The target is an antitoxin Xre/MbcA/ParS-like toxin-binding domain-containing protein from Gammaproteobacteria: MIKLPEELKDLSNSYLGESAWNRFVSNLYSCNATTDELCNIGIPKDMAKAIICKVGPVEHSRRWLGTNIPALSNYKPMEILKNYQDGERVIRAVLMRMP

The starting design is a 75-residue minibinder: MKLSEELVKALLREGMKQFKEFVKFYAEKGDKESLKELIIHGELRFKKLFQAEPDVYKEEEQEFWELMKEAKKKL

Predicted complex (target, then binder):
Amino acid sequence: MIKLPEELKDLSNSYLGESAWNRFVSNLYSCNATTDELCNIGIPKDMAKAIICKVGPVEHSRRWLGTNIPALSNYKPMEILKNYQDGERVIRAVLMRMP
Amino acid sequence: MKLSEELVKALLREGMKQFKEFVKFYAEKGDKESLKELIIHGELRFKKLFQAEPDVYKEEEQEFWELMKEAKKKL
């Protein structure tokens, strides 16, 4: 894995920790779509639940994972998860902070 | 740690984009239960951010309340 880009360090440093993440996931308001297809491409189950609840059903979530996102300094979420140290912290932080 | 205003605005806009897509999705499916929960949780989460810095995100807040009004019409 490669060192996290400087542009993403503020998001990484804003991550509130595992307890806050677990509480956020347990409180997701709707989780009625399956996570299996996201898990099959390497997304952890808890994160897949959060993505589906915040971004949309699997088709929308797959598109989001492969899209350059302005809030991620135009990095792709999947790119951040696969390539960079602390990438999981960054994506967790974004999912928790997206209203 | 505080995020920059530009980053917070970008997160706001991404959240509003996804909120709008979700409203369309549930309204088209006729899934009023999911739409109701989306509206309740969306209002709480967006309101919390607007209340933390009320003068900074006025344009975004106005856009969100218009999105919320349209979403409620679909219930």

The binder's opening loop lies against target D10, L11, N13, S14 and R97. Its first helix runs past target A71, V94, I69 and W64 to the stretch from C53 to P57, while its second helix meets target Y29 and the terminal P99. All structures and binding outcomes here are computed, not measured, and may be mistaken. Each step makes changes to the template, meaning the best binder design so far.

How does M1->A with L38->D, H41->Y and F46->K rate: better binder, worse binder, or equivalent? Worse, by prediction, so the starting design remains the template. Binder A1 gains a backbone hydrogen bond with target N13 but gives up D10. Binder Y41 still rests on target Y29, and K46 adds a hydrogen bond to the backbone of target P99. Binder D38 has no lasting partner, and E14 loses target M98. Replacing hydrophobic side chains with charges may cost more than the new bonds return, though no change is tested alone.

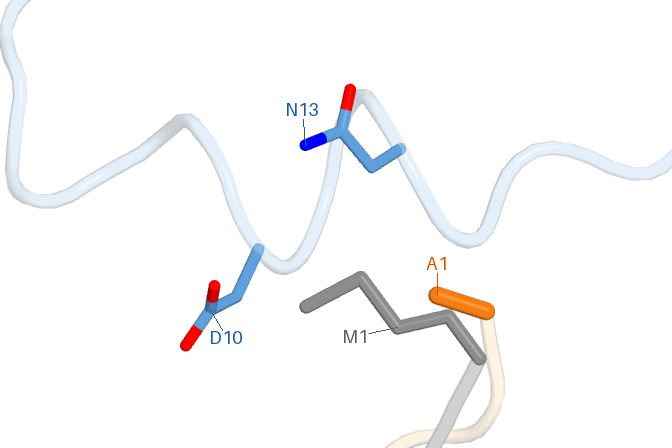
M1->A beside target D10 and N13, with the old side chain gray, the new one orange and target residues blue. Dashes in these pictures mark polar contacts in a single prediction; the text counts only contacts that most of the models share.

Would ordering E14->Y give me a better binder than I have now? No, it is predicted to bind far worse. In the first helix, binder E14 hydrogen-bonds to target W64 and lies against I69 and M98. With tyrosine, the binder cannot be placed reliably. A carboxylate is a good acceptor for the tryptophan ring's NH, and a bulky phenol probably cannot reproduce that geometry.

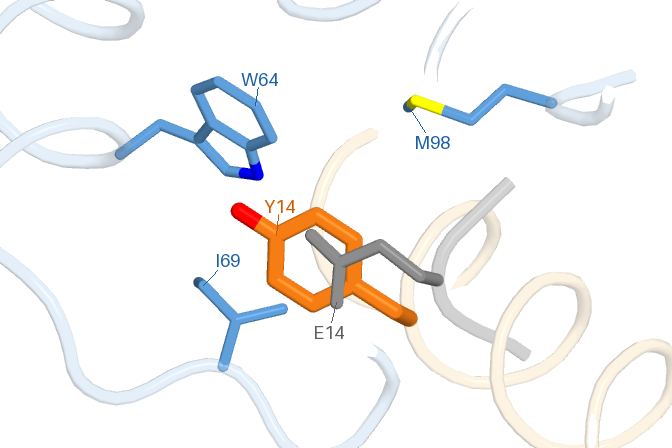
E14->Y with target W64, I69 and M98.

Can you tell me if L3->I with F25->E and S34->R compromises binding? Yes, predicted binding is weaker. Binder L3 nestles among target D10, L11, S14 and R97, binder F25 covers target P57, and binder S34 has no regular partner. The variant's position is uncertain, so its new contacts are unknown. Either reshaping the loop leucine or swapping a ring for a charge beside proline could be responsible.

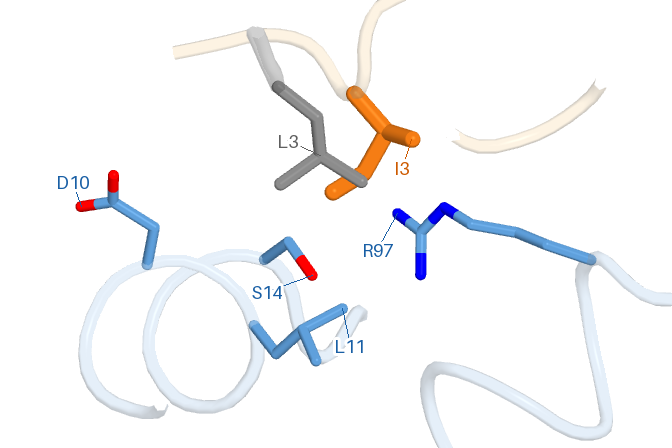
L3->I with target D10, L11, S14 and R97.

Is the binder's L11->I variant better, worse, or the same as the template? Better in predicted binding, and it becomes the template. The leucine, in the first helix, touches target A71, V94 and R97, whereas isoleucine touches R97 and M98. Binder L12 now reaches target P99, and binder Q18 takes over from E14 against target M98. Branching closer to the backbone seems to settle this helix against the end of the target chain.

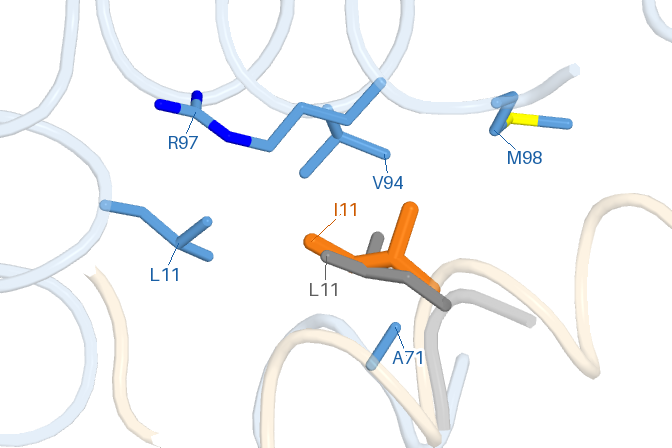
Binder L11->I with target L11, A71, V94, R97 and M98.

Does L7->A with A10->S and E37->A make a better binder, a worse one, or an equivalent? An equivalent, as modelled, and the template stays. The alanines drop the contacts of binder L7 with target L11 and binder E37 with target Y29. Binder S10 still meets target A71, and binder Q18 picks up target W64. The lost contacts appear to be either minor or compensated.

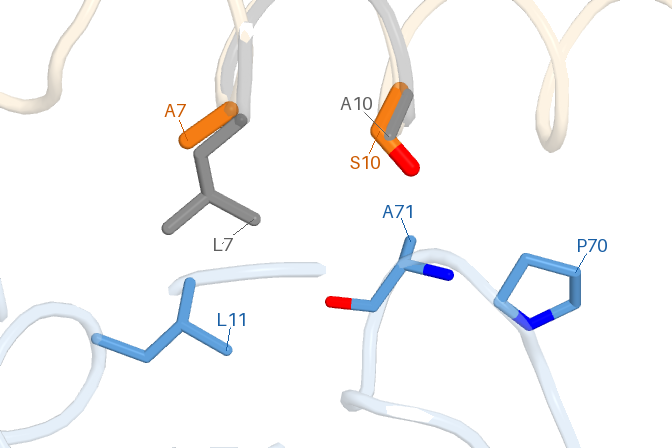
A10->S and L7->A with target L11, P70 and A71.

Would ordering E53->H get me a better binder? No, the prediction is an equivalent binder, so the change is set aside. Neither side chain keeps in touch with the target from this binder loop, which probably explains the indifference.

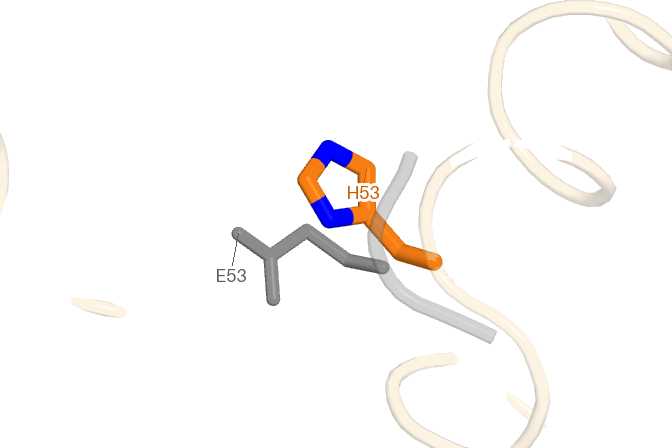
E53->H, with no target residue near enough to draw.

Does combining F25->Y, L44->R, E53->H and E60->M compromise binding? It doesn't; it strengthens predicted binding, and all four changes enter the template. Binder Y25 lies on target P57 and H60, as the phenylalanine does. Binder H53 only grazes target R97, while binder R44 and M60 have no lasting target partners.

Elsewhere, binder R45 gains packing against target F24 and a hydrogen bond to the M96 backbone. Binder Q18 gains target W64, and binder I11 loses target M98. The benefit may come from a small shift in how the binder sits, but no single change can take the credit.

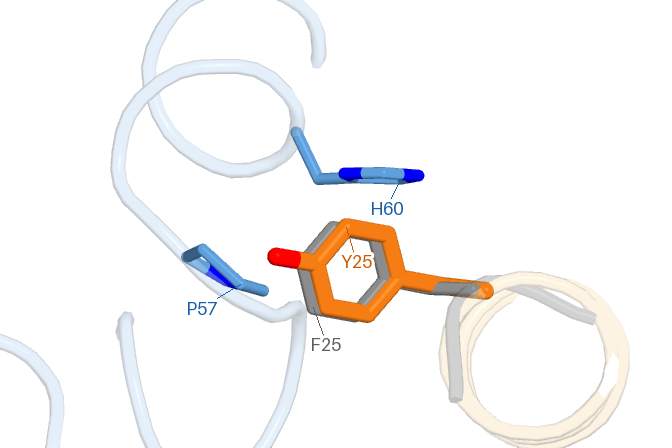
F25->Y with target P57 and H60.

Can you tell me whether L7->M with Q18->P and R45->D binds better, worse, or the same as the template? Far worse, the prediction says. Binder D45 forms a salt bridge with target K54, replacing a close approach of like charges, but loses target F24 and the bond to M96. Binder P18 keeps target V55 and adds K54 while losing W64 and M98, and binder M7 touches target A71 instead of L11. Proline also lacks the backbone NH that a helix relies on. An attractive charge pair apparently cannot make up for all this.

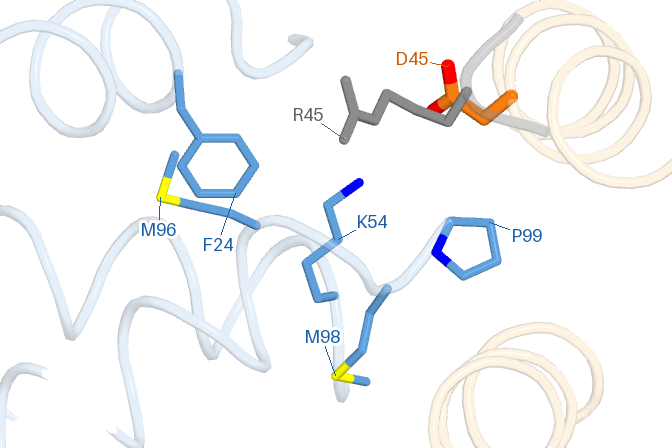
R45->D with target F24, K54, M96, M98 and P99.

How would you evaluate E14->R with F22->L and E37->Q: better, worse, or equivalent? A far worse binder is predicted, with no dependable placement. In the template, binder F22 spreads over target C53, V55, G56 and P57, and binder E37 has no steady partner. Suspicion falls on binder position 14, since arginine's side chain cannot accept the hydrogen bond from target W64, although the other changes may contribute.

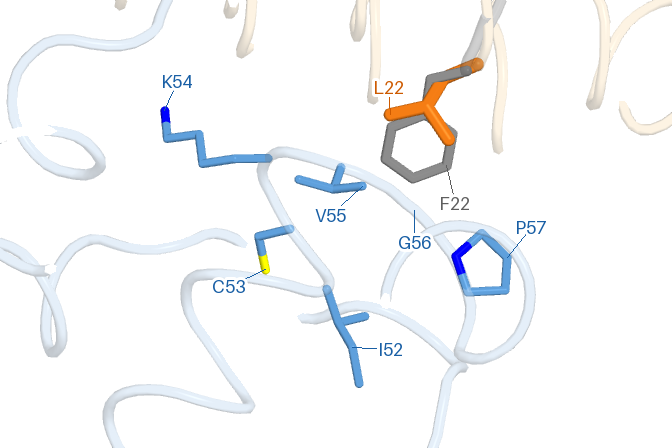
F22->L, laid onto the earlier design's pose, with target I52 through P57.

Would ordering L3->N with I11->V, L12->S and G15->I improve on the binder I have? No, expect a far worse binder, whose position on the target is unresolved. Binder L3 and I11 both lean on target R97, and binder L12 on target P99, so these changes strip away nonpolar surface. Binder G15 just brushes target M98 and P99, where isoleucine may not fit. Lost packing and crowding are both plausible causes.

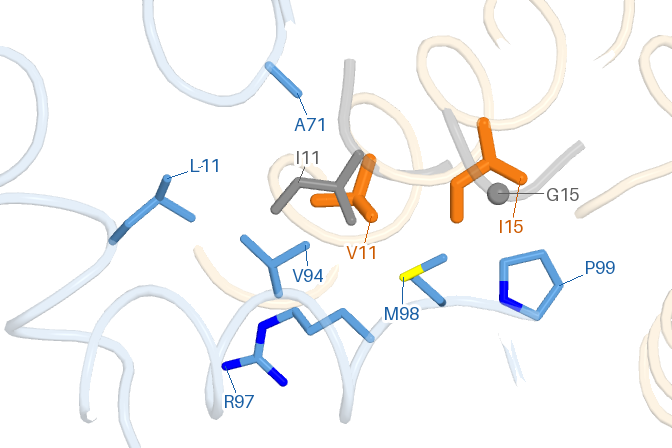
I11->V and G15->I with target L11, A71, V94 and R97 through P99.

Can you tell me if E14->W compromises binding? Yes, modelled binding suffers severely, and no trustworthy arrangement emerges. Tryptophan offers plenty of surface for target I69, but cannot replace glutamate as an acceptor for target W64. Together with the tyrosine result, this suggests that aromatic bulk is no substitute for that polar partnership.

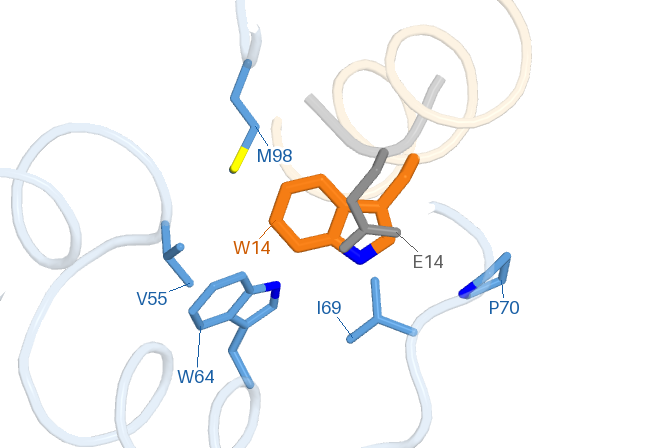
E14->W with target V55, W64, I69, P70 and M98.

Is the A10->Y variant better, worse, or the same as the template for binding the target? Far worse, as computed. Binder A10 sets its methyl group against target A71, and the tyrosine variant finds no convincing fit. Since serine is tolerated here in an earlier step, the likely problem is size: the first helix passes too close to leave room for a ring.

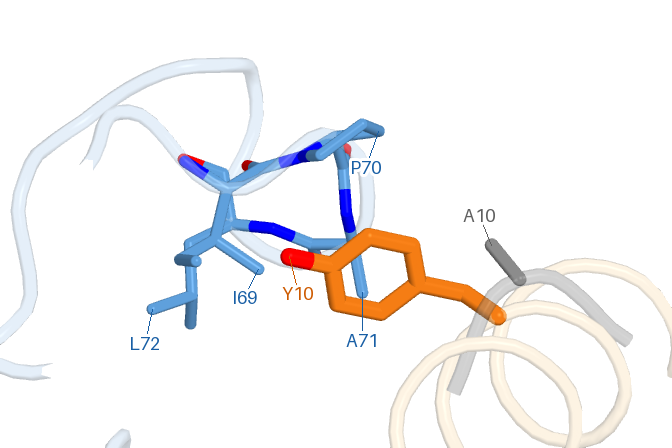
A10->Y, laid onto the earlier design's pose, with target I69, P70, A71 and L72.

How does Q18->R rate: better binder, worse binder, or equivalent? Better, by prediction, and R18 joins the template. Glutamine at this first-helix position touches target V55, W64 and M98, while arginine holds only V55 at this step. Binder I11 regains target M98, but binder L3 loses target D10 and L11, and binder L12 loses target P99. These contacts do not explain the gain.

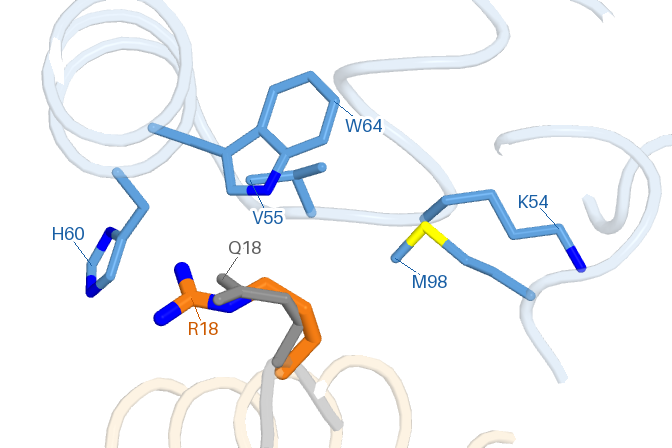
Q18->R with target K54, V55, H60, W64 and M98.

Would ordering M1->G with F22->V and E37->R give me a better binder than I have now? Yes, a better one is predicted, and all three changes carry forward. Binder M1 only skims target D10 and N13, whereas G1 makes a backbone-to-backbone hydrogen bond with N13. Binder V22 keeps target V55 but gives up C53, K54 and G56. In the second helix, where the glutamate has no steady partner, R37 lies along target Y29 and S30 and hydrogen-bonds to the S30 backbone. Binder L3 and L12 also recover their lost contacts. Arginine's reach is an appealing explanation, though it is not tested separately.

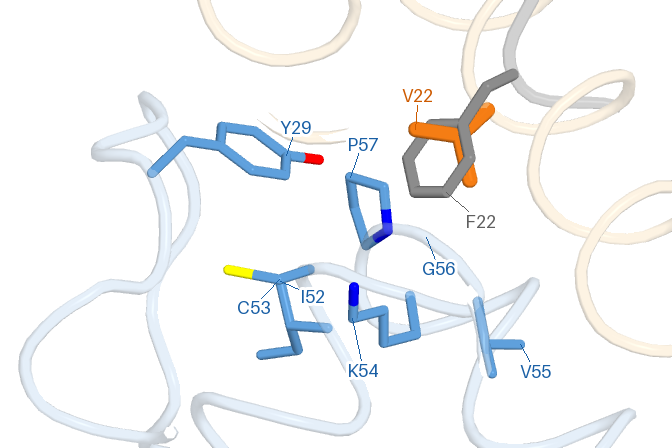
F22->V with target Y29 and I52 through P57.

Does Q62->K compromise binding? No, predicted binding is intact and about the same, so the template keeps Q62. This position is in the binder's third helix, where neither residue engages the target, and the added charge presumably has little to act on.

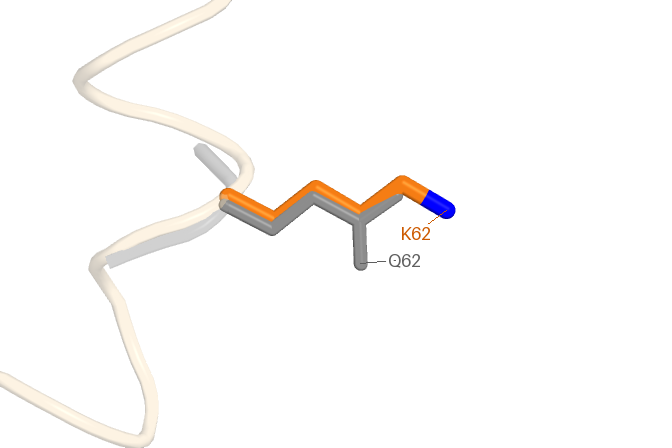
Q62->K, with no target residue close enough to show.

Please tell me, is L3->W with L7->M, E14->V and R18->L better, worse, or the same as the template? Far worse in predicted binding, with no reliable placement. In the template, binder L3 and L7 share target L11, and binder R18 now spans target V55, W64 and M98. Valine at binder position 14 cannot accept the bond from target W64, which fits the earlier results, but an oversized tryptophan or the loss of arginine could also matter.

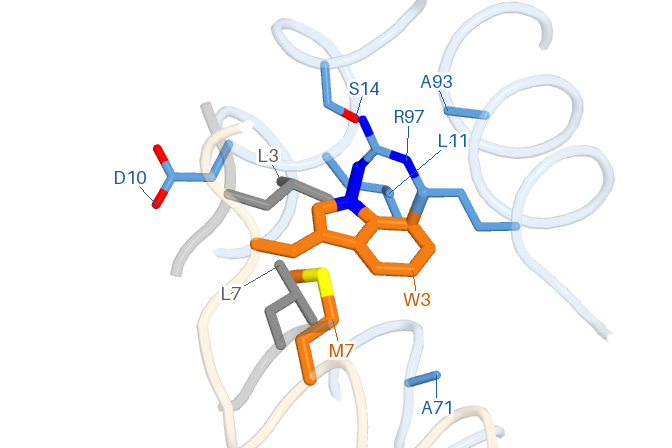
L3->W and L7->M with target D10, L11, S14, A71, A93 and R97.

Does Y26->F make a better binder, a worse one, or an equivalent? An equivalent, as computed, and the template is unchanged. Binder Y26, in the first helix, sits at the fringe of target Y29, C31, A33 and P57. Phenylalanine settles more firmly against Y29, C31 and P57, yet the closer contact brings no clear benefit.

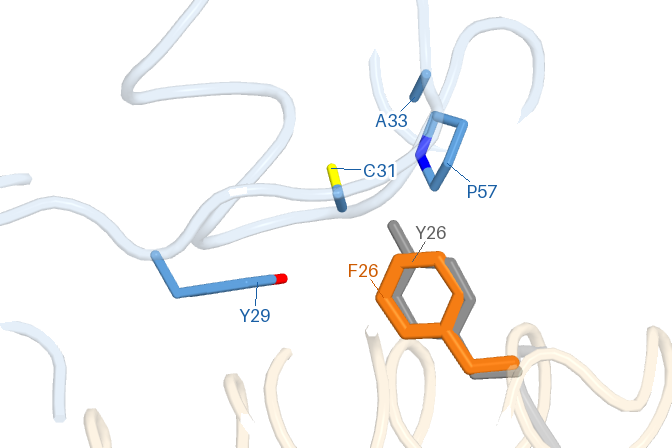
Y26->F with target Y29, C31, A33 and P57.

The best design overall carries M1->G, L11->I, Q18->R, F22->V, F25->Y, E37->R, L44->R, E53->H and E60->M. It is predicted to bind far better than the start, and its interface is modelled with confidence.

Its sequence is: GKLSEELVKAILREGMKRFKEVVKYYAEKGDKESLKRLIIHGERRFKKLFQAHPDVYKEMEQEFWELMKEAKKKL

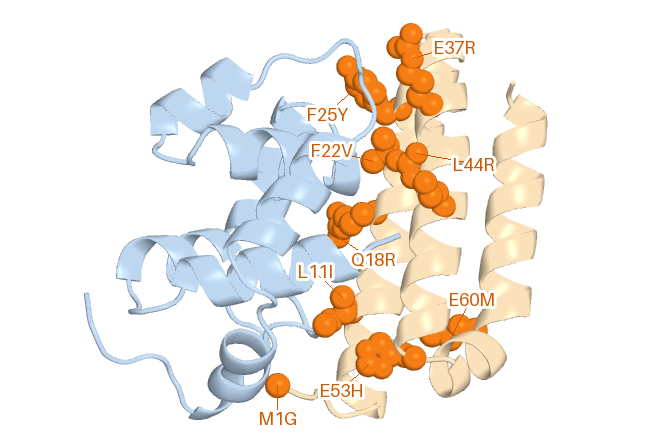
The final complex, with the target pale blue, the binder pale orange and side chains that differ from the start as orange spheres.

For this target, the predictions favor a closely fitted first helix. They want glutamate at binder position 14 to pair with target W64, and a small residue at 10 against target A71. Isoleucine at 11, against target V94 and R97, and arginine at 18, across target V55, W64 and M98, each improve predicted binding as single changes.

Support for the rest comes from grouped changes and is less certain. It favors leucines at binder positions 3 and 12 for target R97 and P99, glycine at 15, and an aromatic ring at 25 over target P57 and H60, with valine sufficient at 22. On the second helix, arginines at 37 and 45 suit the site by combining packing with hydrogen bonds to the target backbone. In the final model, binder H41 also bonds to target N27 and K54, while binder F46, L49 and F64 gather around target P99.

The predictions argue against replacing binder E14 or putting bulk at position 10. More tentatively, they disfavor bulk at 15, proline within the first helix, polar replacements for the leucines at 3 and 12, and trading the contacts of binder R45 for a salt bridge.